The target is a cyclic nucleotide-binding domain-containing protein from Chloroflexota.

Target sequence: MSNQVRVFESSTDGENIAAGHVIFSQGDHGDKMYAVQSGEVDILFNGKVVETVGEGGIFGEMAIIDEAPRSAGAVARTDCKIVPVDQKRFLYMVQNTPFFAISVMRVISQRVRKLDRLSYESEQK

Starting nanobody, numbered sequentially along its chain: QVKLEESGGGLVQAGGSLRLSCAASGRTVSILDVGWFRQTPGKERELVAAIMAKSDDTHYADSVKGRFTISRDNAKSTVYLQMNSLKPEDTAVYYCAALDLSRFATYWGPGTQVTVSS

The two are predicted to dock like this:
């Protein structure tokens, strides 16, 4: 019997966010992380763009990991679709899709390596 | 929406081989993390092998390393599990699962039976 089991019945379509819209500011409290379905989101630290996150990327994950205020801001660079993810949804995915944690960690690891390269290049002039 | 359909299961003698296919529709497999799982009656599903989106990095359960190979054919939107040197312990229902991180969603196929006779 051909059957796809959908673990979540919630919409997989993201929320539409217009270019220039502030998703959250550095120092805000928040309870969601986001996945980028389409478009680009700028991550800002002390007013400067430190990363641009595109399709398949995630941001705001510290809201799930700890209860600290937002360590950076997030602003739509282009028109975007973003998927809001609260802690309940995150934990549900971990429980029901065992390789999910690896998938998320690989995305974050690639971001860290990219940021390390950019930091090195800035020091080289 | 992503729909998955497994094929290639069946009955095989120990030492034989089978190739499972997981055909995806709705989105290309190149952007999906795809895993093969198996389940025997009375036990939890276990991850057998996975292939990651974009990088094609692979992961295997210790019990199948060196015998099973996961691969992806983006043109056919299909992920394969080549199973060699099969043992009776490999008997299970095999499921394909896909993760689309951009939508924070997972999808499962209906499963295909693999039976390895001694």
């Amino acid at each position: 019997m051909s059957n796809q089991v959908r673990v979540f019945e919630s919409s997989t379509d993201g929320e539409n966010i217009a270019a220039g819209h502030v998703i959250f500011s550095q120092g805000d409290h928040g309870d969601k992380m986001y996945a980028v379905q389409s478009g680009e989101v700028d991550i800002l630290f002390n007013g400067k763009v430190v990363e641009t996150v595109g399709e398949g990327g995630i941001f705001g994950e510290m809201a799930i990991i700890d209860e600290a205020p937002r360590s950076a801001g997030a602003v739509a660079r282009t028109d975007c679709k973003i998927v809001p993810v609260d802690q309940k949804r995150f934990l549900y995915m971990v429980q029901n899709t065992p390789f999910f944690a690896i998938s998320v960690m690989r995305v974050i690891s690639q971001r860290v390596r990219k940021l390390d390269r950019l930091s090195y290049e800035s020091e080289q002039k | 929406q992503v729909k998955l359909e497994e094929s290639g299961g069946g009955l095989v003698q120990a030492g034989g081989s089978l190739r499972l296919s997981c055909a995806a529709s709705g989105r290309t497999v190149s952007i999906l993390d795809v895993g093969w799982f198996r389940q025997t009656p009375g036990k939890e599903r276990e991850l057998v092998a996975a292939i990651m989106a974009k990088s094609d990095d692979t992961h295997y359960a210790d019990s199948v390393k060196g015998r099973f190979t996961i691969s992806r054919d983006n043109a056919k939107s299909t992920v394969y599990l080549q199973m060699n040197s099969l043992k009776p312990e490999d008997t299970a229902v095999y499921y394909c699962a896909a993760l689309d991180l951009s939508r924070f969603a997972t999808y499962w196929g209906p499963g295909t039976q693999v039976t390895v006779s001694s």

Every structure here is computed, and every verdict on binding is inferred from those structures, with nothing measured.

Is the mutant with Asp33 to Gln in CDR1 and Leu99 to Glu in CDR3 a poorer binder than the starting nanobody? Yes, it is predicted to be poorer. The binder's Asp33 rests on target Phe99 and hydrogen-bonds to target Ser103, while its Leu99 lies against target Phe99 and Phe100. The mutant cannot be placed reliably. Burying a charge against two aromatic rings is plausibly costly, though either substitution could be responsible.

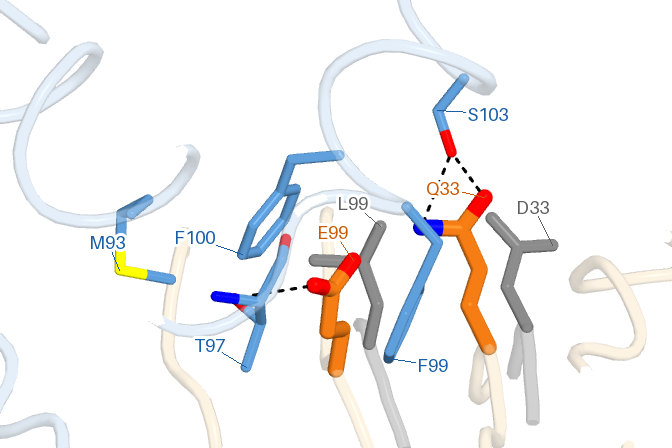
Binder Leu99 to Glu and Asp33 to Gln beside target Phe99, Phe100 and Ser103, with old side chains gray, new ones orange and target residues blue. Dashes in these pictures mark polar contacts in a single prediction; the text counts only contacts that most of the models share.

Does Leu99 to Ile with Tyr107 to Gly, both in CDR3, give a stronger binder? No, the prediction is weaker, again without a dependable pose. Isoleucine is as hydrophobic as leucine but branches nearer the backbone, which may fit the target's two rings less well. The binder's Tyr107 only grazes target Thr12, but glycine there could loosen the loop. The starting sequence remains the working design.

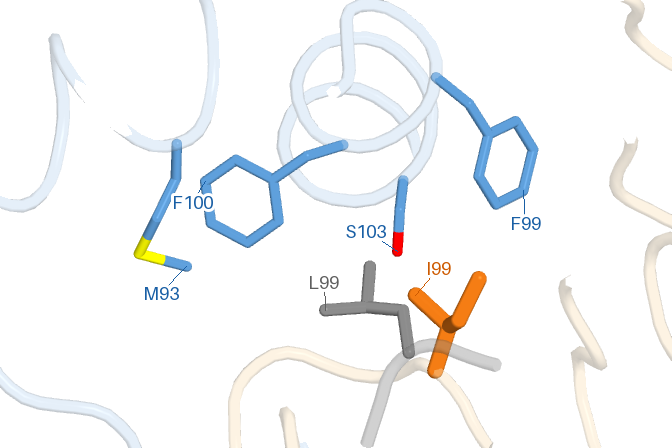
Binder Leu99 to Ile, with target Met93, Phe99, Phe100 and Ser103.

Do Leu99 to Pro, Thr106 to Leu and Tyr107 to Phe, all in CDR3, hurt or help binding? They help greatly in the prediction, and all three enter the working design. The binder's Pro99 keeps both phenylalanine contacts and adds target Ser103. Its Leu106 gives up threonine's hydrogen bond to target Thr97 but lies against target Phe8, Thr97, Phe99 and Phe100. Its Phe107 makes no lasting contact.

The pose also shifts. Binder Asp33 gains a salt bridge to target Arg106, Glu44 a hydrogen bond to target Tyr92, and Ala50 a contact with target Phe99. Among the losses is the salt bridge from binder Arg27 to target Glu55. A stiffer loop covering more hydrophobic surface could explain the gain, but the credit cannot be divided.

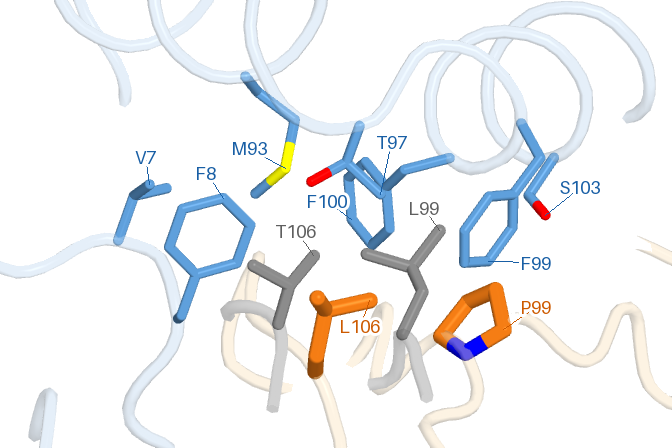
Binder Thr106 to Leu and Leu99 to Pro, with target Phe8, Thr97, Phe99, Phe100 and Ser103.

Would Ser102 to Ala with Leu106 to Trp, both in CDR3, make the binder better? Probably not; it looks worse in the model, and neither is kept. Binder residue 102 skims the target around Gln37 and Gly56 either way. Tryptophan trades target Phe8 for Met93, and binder Glu44 loses its bond to target Tyr92. The larger ring may sit awkwardly where leucine fits.

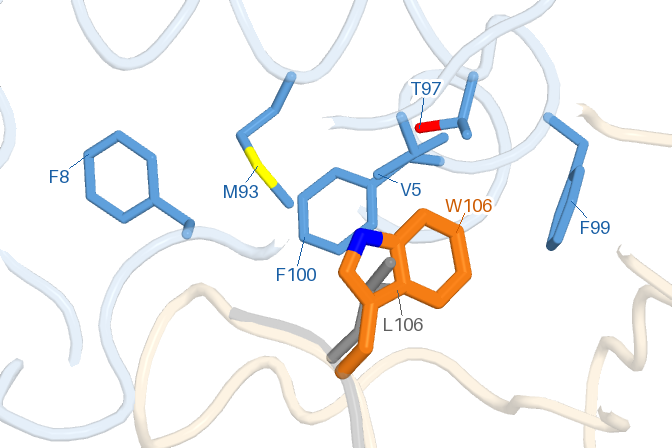
Binder Leu106 to Trp, with target Phe8, Met93, Thr97, Phe99 and Phe100.

If only improved binders are worth making, does Ala53 to Trp in CDR2 with Ala105 to His in CDR3 qualify? It doesn't; predicted binding falls sharply. Tryptophan, like alanine, only brushes target Arg106, and histidine stays in light contact around target Ser10, Met93 and Phe100. Meanwhile binder Glu44 loses its hydrogen bond and binder Phe104 loses target Val104. The added bulk seems to disturb existing contacts without making firm new ones.

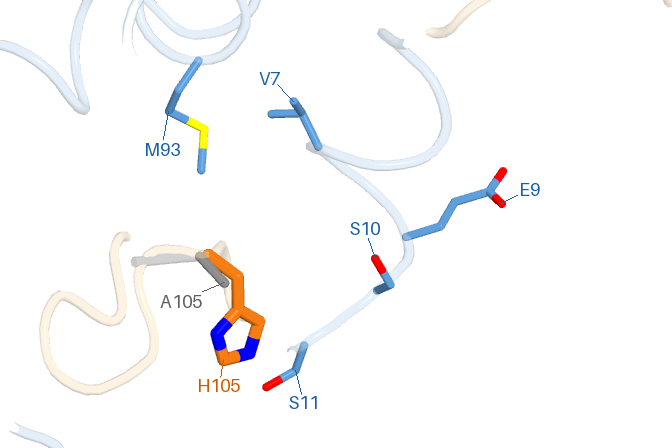
Binder Ala105 to His, with target Glu9, Ser10, Ser11 and Met93.

Is Phe104 to Val, in CDR3, likely to gain or lose affinity? It is expected to lose a great deal. The binder's Phe104 nestles among target Met33, Val85, Phe90, Met93, Phe100 and Val104, with a backbone hydrogen bond to target Arg89. With valine, no convincing complex forms. This lone substitution suggests that the pocket needs filling, and that a short hydrophobic side chain cannot reach far enough.

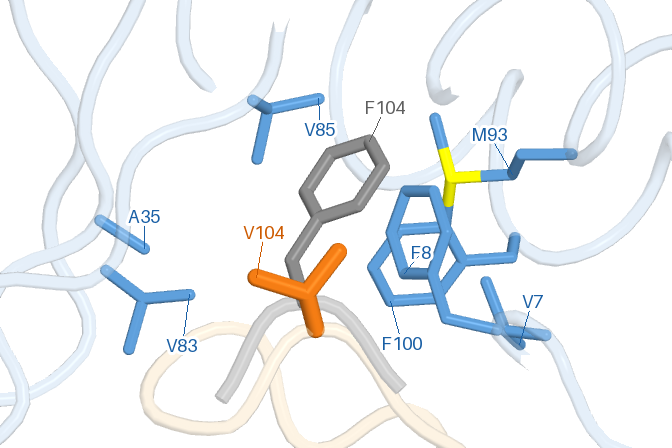
Binder Phe104 to Val, with target Val85, Met93 and Phe100.

Is the Ala97 to Leu mutant, at the base of CDR3, a poorer binder than the working design? Yes, far poorer by prediction. Alanine just touches target Phe99, whereas leucine presses on it and on target Thr97. Other contacts appear, including the salt bridge from binder Arg27 to target Glu55. However, binder Pro99 loses target Ser103, Phe104 loses target Val104, and Glu44 loses its hydrogen bond. Leucine may act as a wedge, gaining contacts at the expense of the central fit.

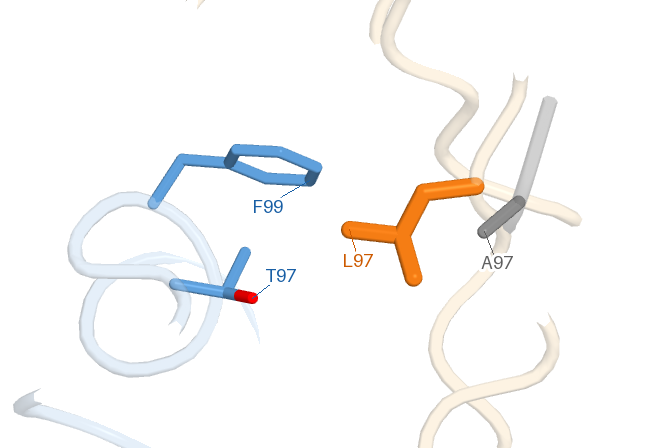
Binder Ala97 to Leu, with target Thr97 and Phe99.

Do Pro99 to Ile, Ser102 to Phe and Leu106 to Arg make a stronger binder? No, a much weaker one is predicted, with no trustworthy pose. The binder's CDR3 loses proline's rigidity, takes on a large ring where serine skims the target, and puts a charge where leucine meets the target's phenylalanines. Any of these could do the damage.

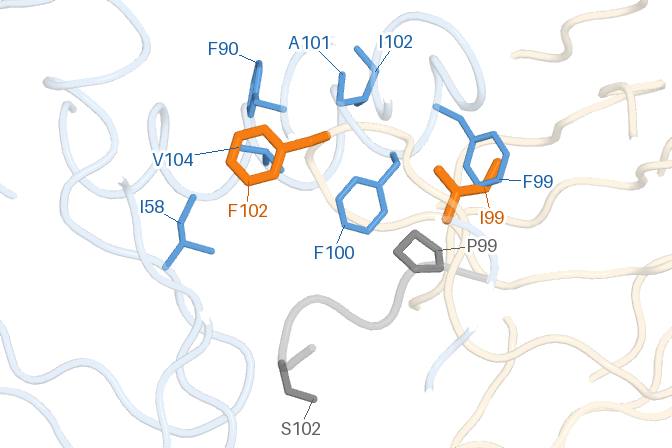
Binder Ser102 to Phe and Pro99 to Ile, laid onto the earlier pose, with target Ile58, Phe90, Phe99 and Phe100.

Does Asp33 to Trp with Pro99 to Ile hurt or help? It hurts badly in the prediction, and the binder finds no reliable placement. Tryptophan cannot reproduce aspartate's salt bridge to target Arg106, and isoleucine alters the neighboring contact with target Phe99 and Phe100. Isoleucine at binder position 99 keeps appearing in poorer mutants, but always in company, so its own effect is uncertain.

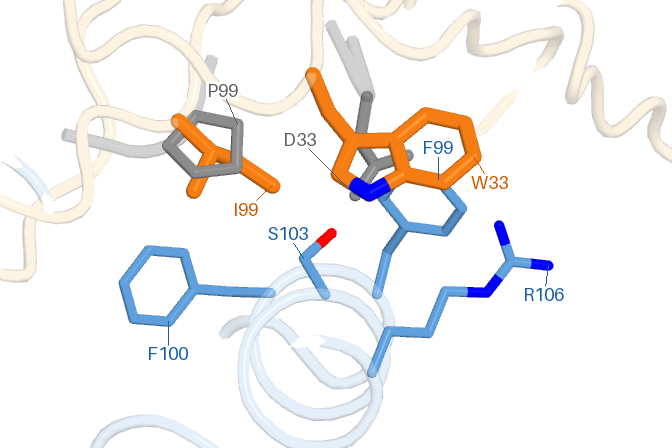
Binder Asp33 to Trp and Pro99 to Ile, with target Phe99, Phe100, Ser103 and Arg106.

Would Leu101 to Phe with Phe104 to Arg, both in CDR3, improve the binder? Probably not; the computed result is far worse, with no settled pose. The binder's Leu101 lies along the target helix at Phe100, Ser103 and Val104, where a ring might crowd it. Arginine is the likelier culprit, since it offers a charge to the hydrophobic pocket that binder Phe104 fills.

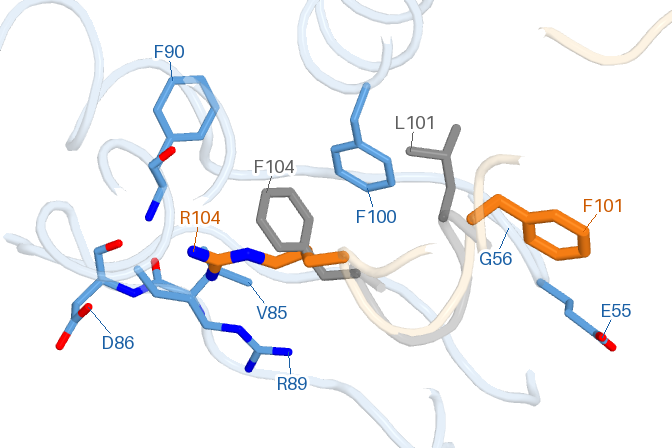
Binder Phe104 to Arg and Leu101 to Phe, laid onto the earlier pose, with target Val85, Arg89, Phe90 and Phe100.

Does Met52 to Leu in CDR2 with Ser102 to Ala in CDR3 qualify as an improvement? It does; predicted binding rises, and both join the working design. The contacts do not explain why. Methionine lies against target Phe99 and Ile102, while leucine merely brushes target Phe99 and Arg106. Alanine keeps serine's light contacts, and binder Phe104 loses target Val104. Since Ser102 to Ala also accompanied Leu106 to Trp, the tryptophan now looks the more likely cause of that earlier loss.

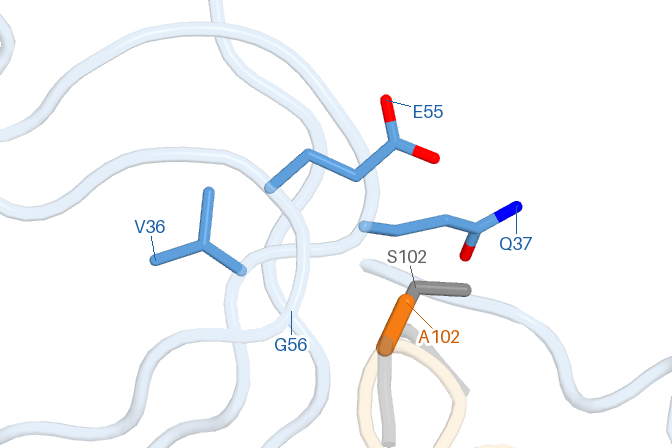
Binder Ser102 to Ala, with target Val36, Gln37, Glu55 and Gly56.

Are Ala50 to Ile in CDR2, with Phe104 to Met and Ala105 to Met in CDR3, likely to gain or lose affinity? A large loss is expected, and no pose is credible. Both binder alanines grow, one against target Phe99 and the other near target Met93 and Phe100. In the pocket, a flexible chain replaces the flat ring. All three new residues are hydrophobic, so shape probably matters too, though their effects cannot be separated.

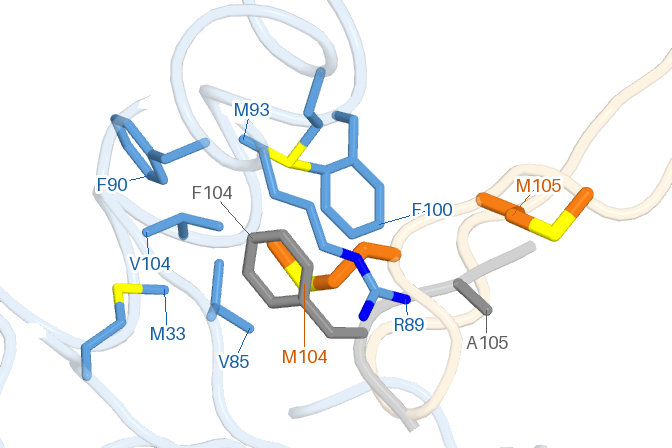
Binder Phe104 to Met and Ala105 to Met, with target Met33, Val85, Phe90, Met93 and Phe100.

Is the Ala105 to Asp mutant a poorer binder? No, it is predicted to be about equivalent, and alanine stays. Aspartate exchanges alanine's glancing contacts for a firmer one with target Thr12, while binder Trp108 loses its packing and hydrogen bond with target Phe8. Tolerance of a small charged residue suggests that this position lies at the rim of the hydrophobic patch.

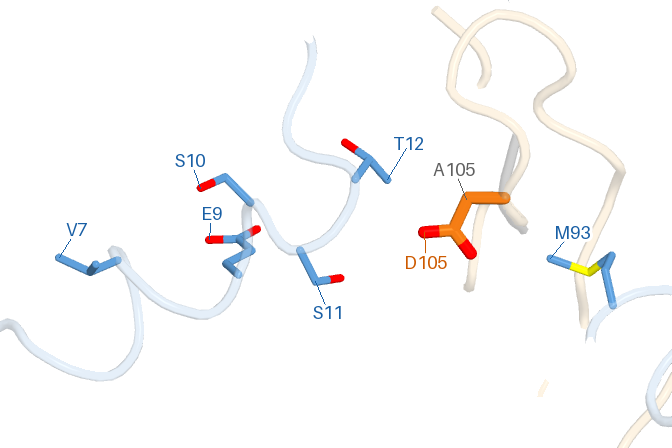
Binder Ala105 to Asp, with target Glu9, Ser10, Thr12 and Met93.

Does Gly35 to Ser in CDR1 with Pro99 to Asn give a stronger binder? No, the modelled binding is much weaker. Serine loses glycine's slight contact with target Phe99. Asparagine hydrogen-bonds to target Thr97 and retains target Phe100, but lets go of target Phe99 and Ser103. The pose shifts, and binder Asp33 loses both target Phe99 and its salt bridge. Binder Arg27 and Asp57 gain salt bridges and binder His59 reaches target Phe99, but these apparently cannot replace the original fit.

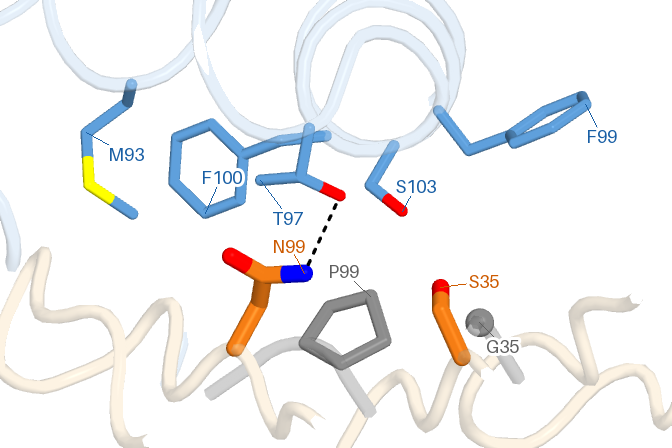
Binder Pro99 to Asn and Gly35 to Ser, with target Thr97, Phe99, Phe100 and Ser103.

Does Ile31 to Asp, in CDR1, hurt or help? It helps, according to the prediction, and is carried into the working design. Neither side chain has a steady contact with the target, and binder Trp108 loses its hydrogen bond to the backbone of target Phe8. The contacts therefore offer no explanation, although aspartate might suit an exposed loop position better.

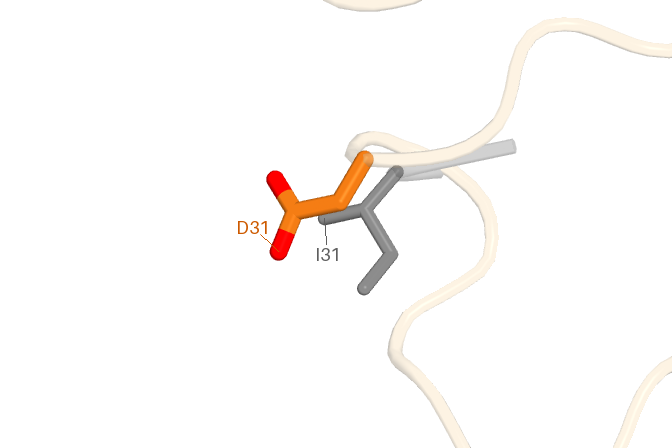
Binder Ile31 to Asp, with no target residue close enough to be drawn.

Would Ala105 to Tyr make the binder better? Probably not; it looks far worse in the model. Alanine lightly touches target Met93 and Phe100, whereas tyrosine settles against target Phe8, and binder Leu52 gains target Ile102. Those additions do not account for the drop. Taken with the histidine, methionine and aspartate mutants, the result suggests that this position tolerates small side chains better than large ones.

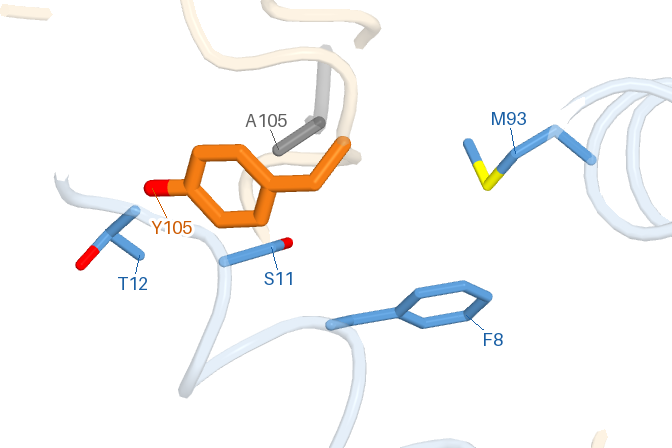
Binder Ala105 to Tyr, with target Phe8, Ser11, Thr12 and Met93.

The best design overall carries Ile31 to Asp, Met52 to Leu, Leu99 to Pro, Ser102 to Ala, Thr106 to Leu and Tyr107 to Phe. It is predicted to bind far better than the start, with a confidently modelled interface.

Final sequence: QVKLEESGGGLVQAGGSLRLSCAASGRTVSDLDVGWFRQTPGKERELVAAILAKSDDTHYADSVKGRFTISRDNAKSTVYLQMNSLKPEDTAVYYCAAPDLARFALFWGPGTQVTVSS

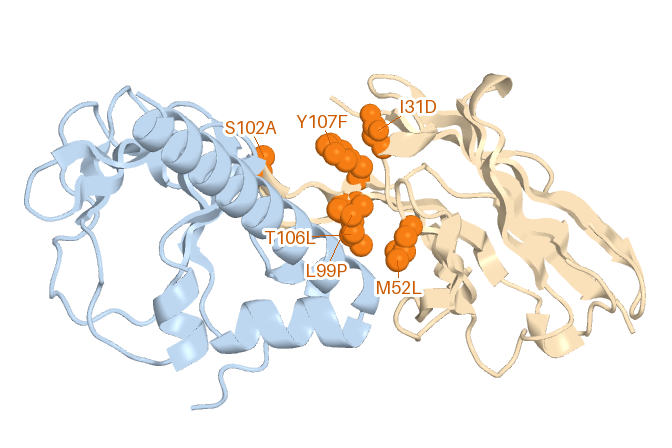
The whole final complex, with the target pale blue, the binder pale orange and side chains that differ from the start as orange spheres.

What, then, does this target want? The predictions favor a close hydrophobic fit around its helical Phe99 and Phe100. Binder Phe104 fills the pocket lined by target Met33, Val85, Phe90, Met93 and Phe100, and binder Pro99, Leu101 and Leu106 cover the adjoining surface. Binder Ala50 and framework residues Phe37 and Leu47 close around target Phe99. At the polar edge, binder Asp33 engages target Ser103 and Arg106, while the backbone of binder Ala102 and the side chain of binder Arg103 meet target Gln37.

The predictions also favor small residues at binder positions 97 and 105, and aspartate over isoleucine at 31. They argue against shrinking Phe104 and, less certainly because those substitutions come in groups, against replacing Asp33 or putting polar or charged side chains at 99 or 104. Extra bulk and new salt bridges are poor bargains here when they disturb the fit around the target's two phenylalanines.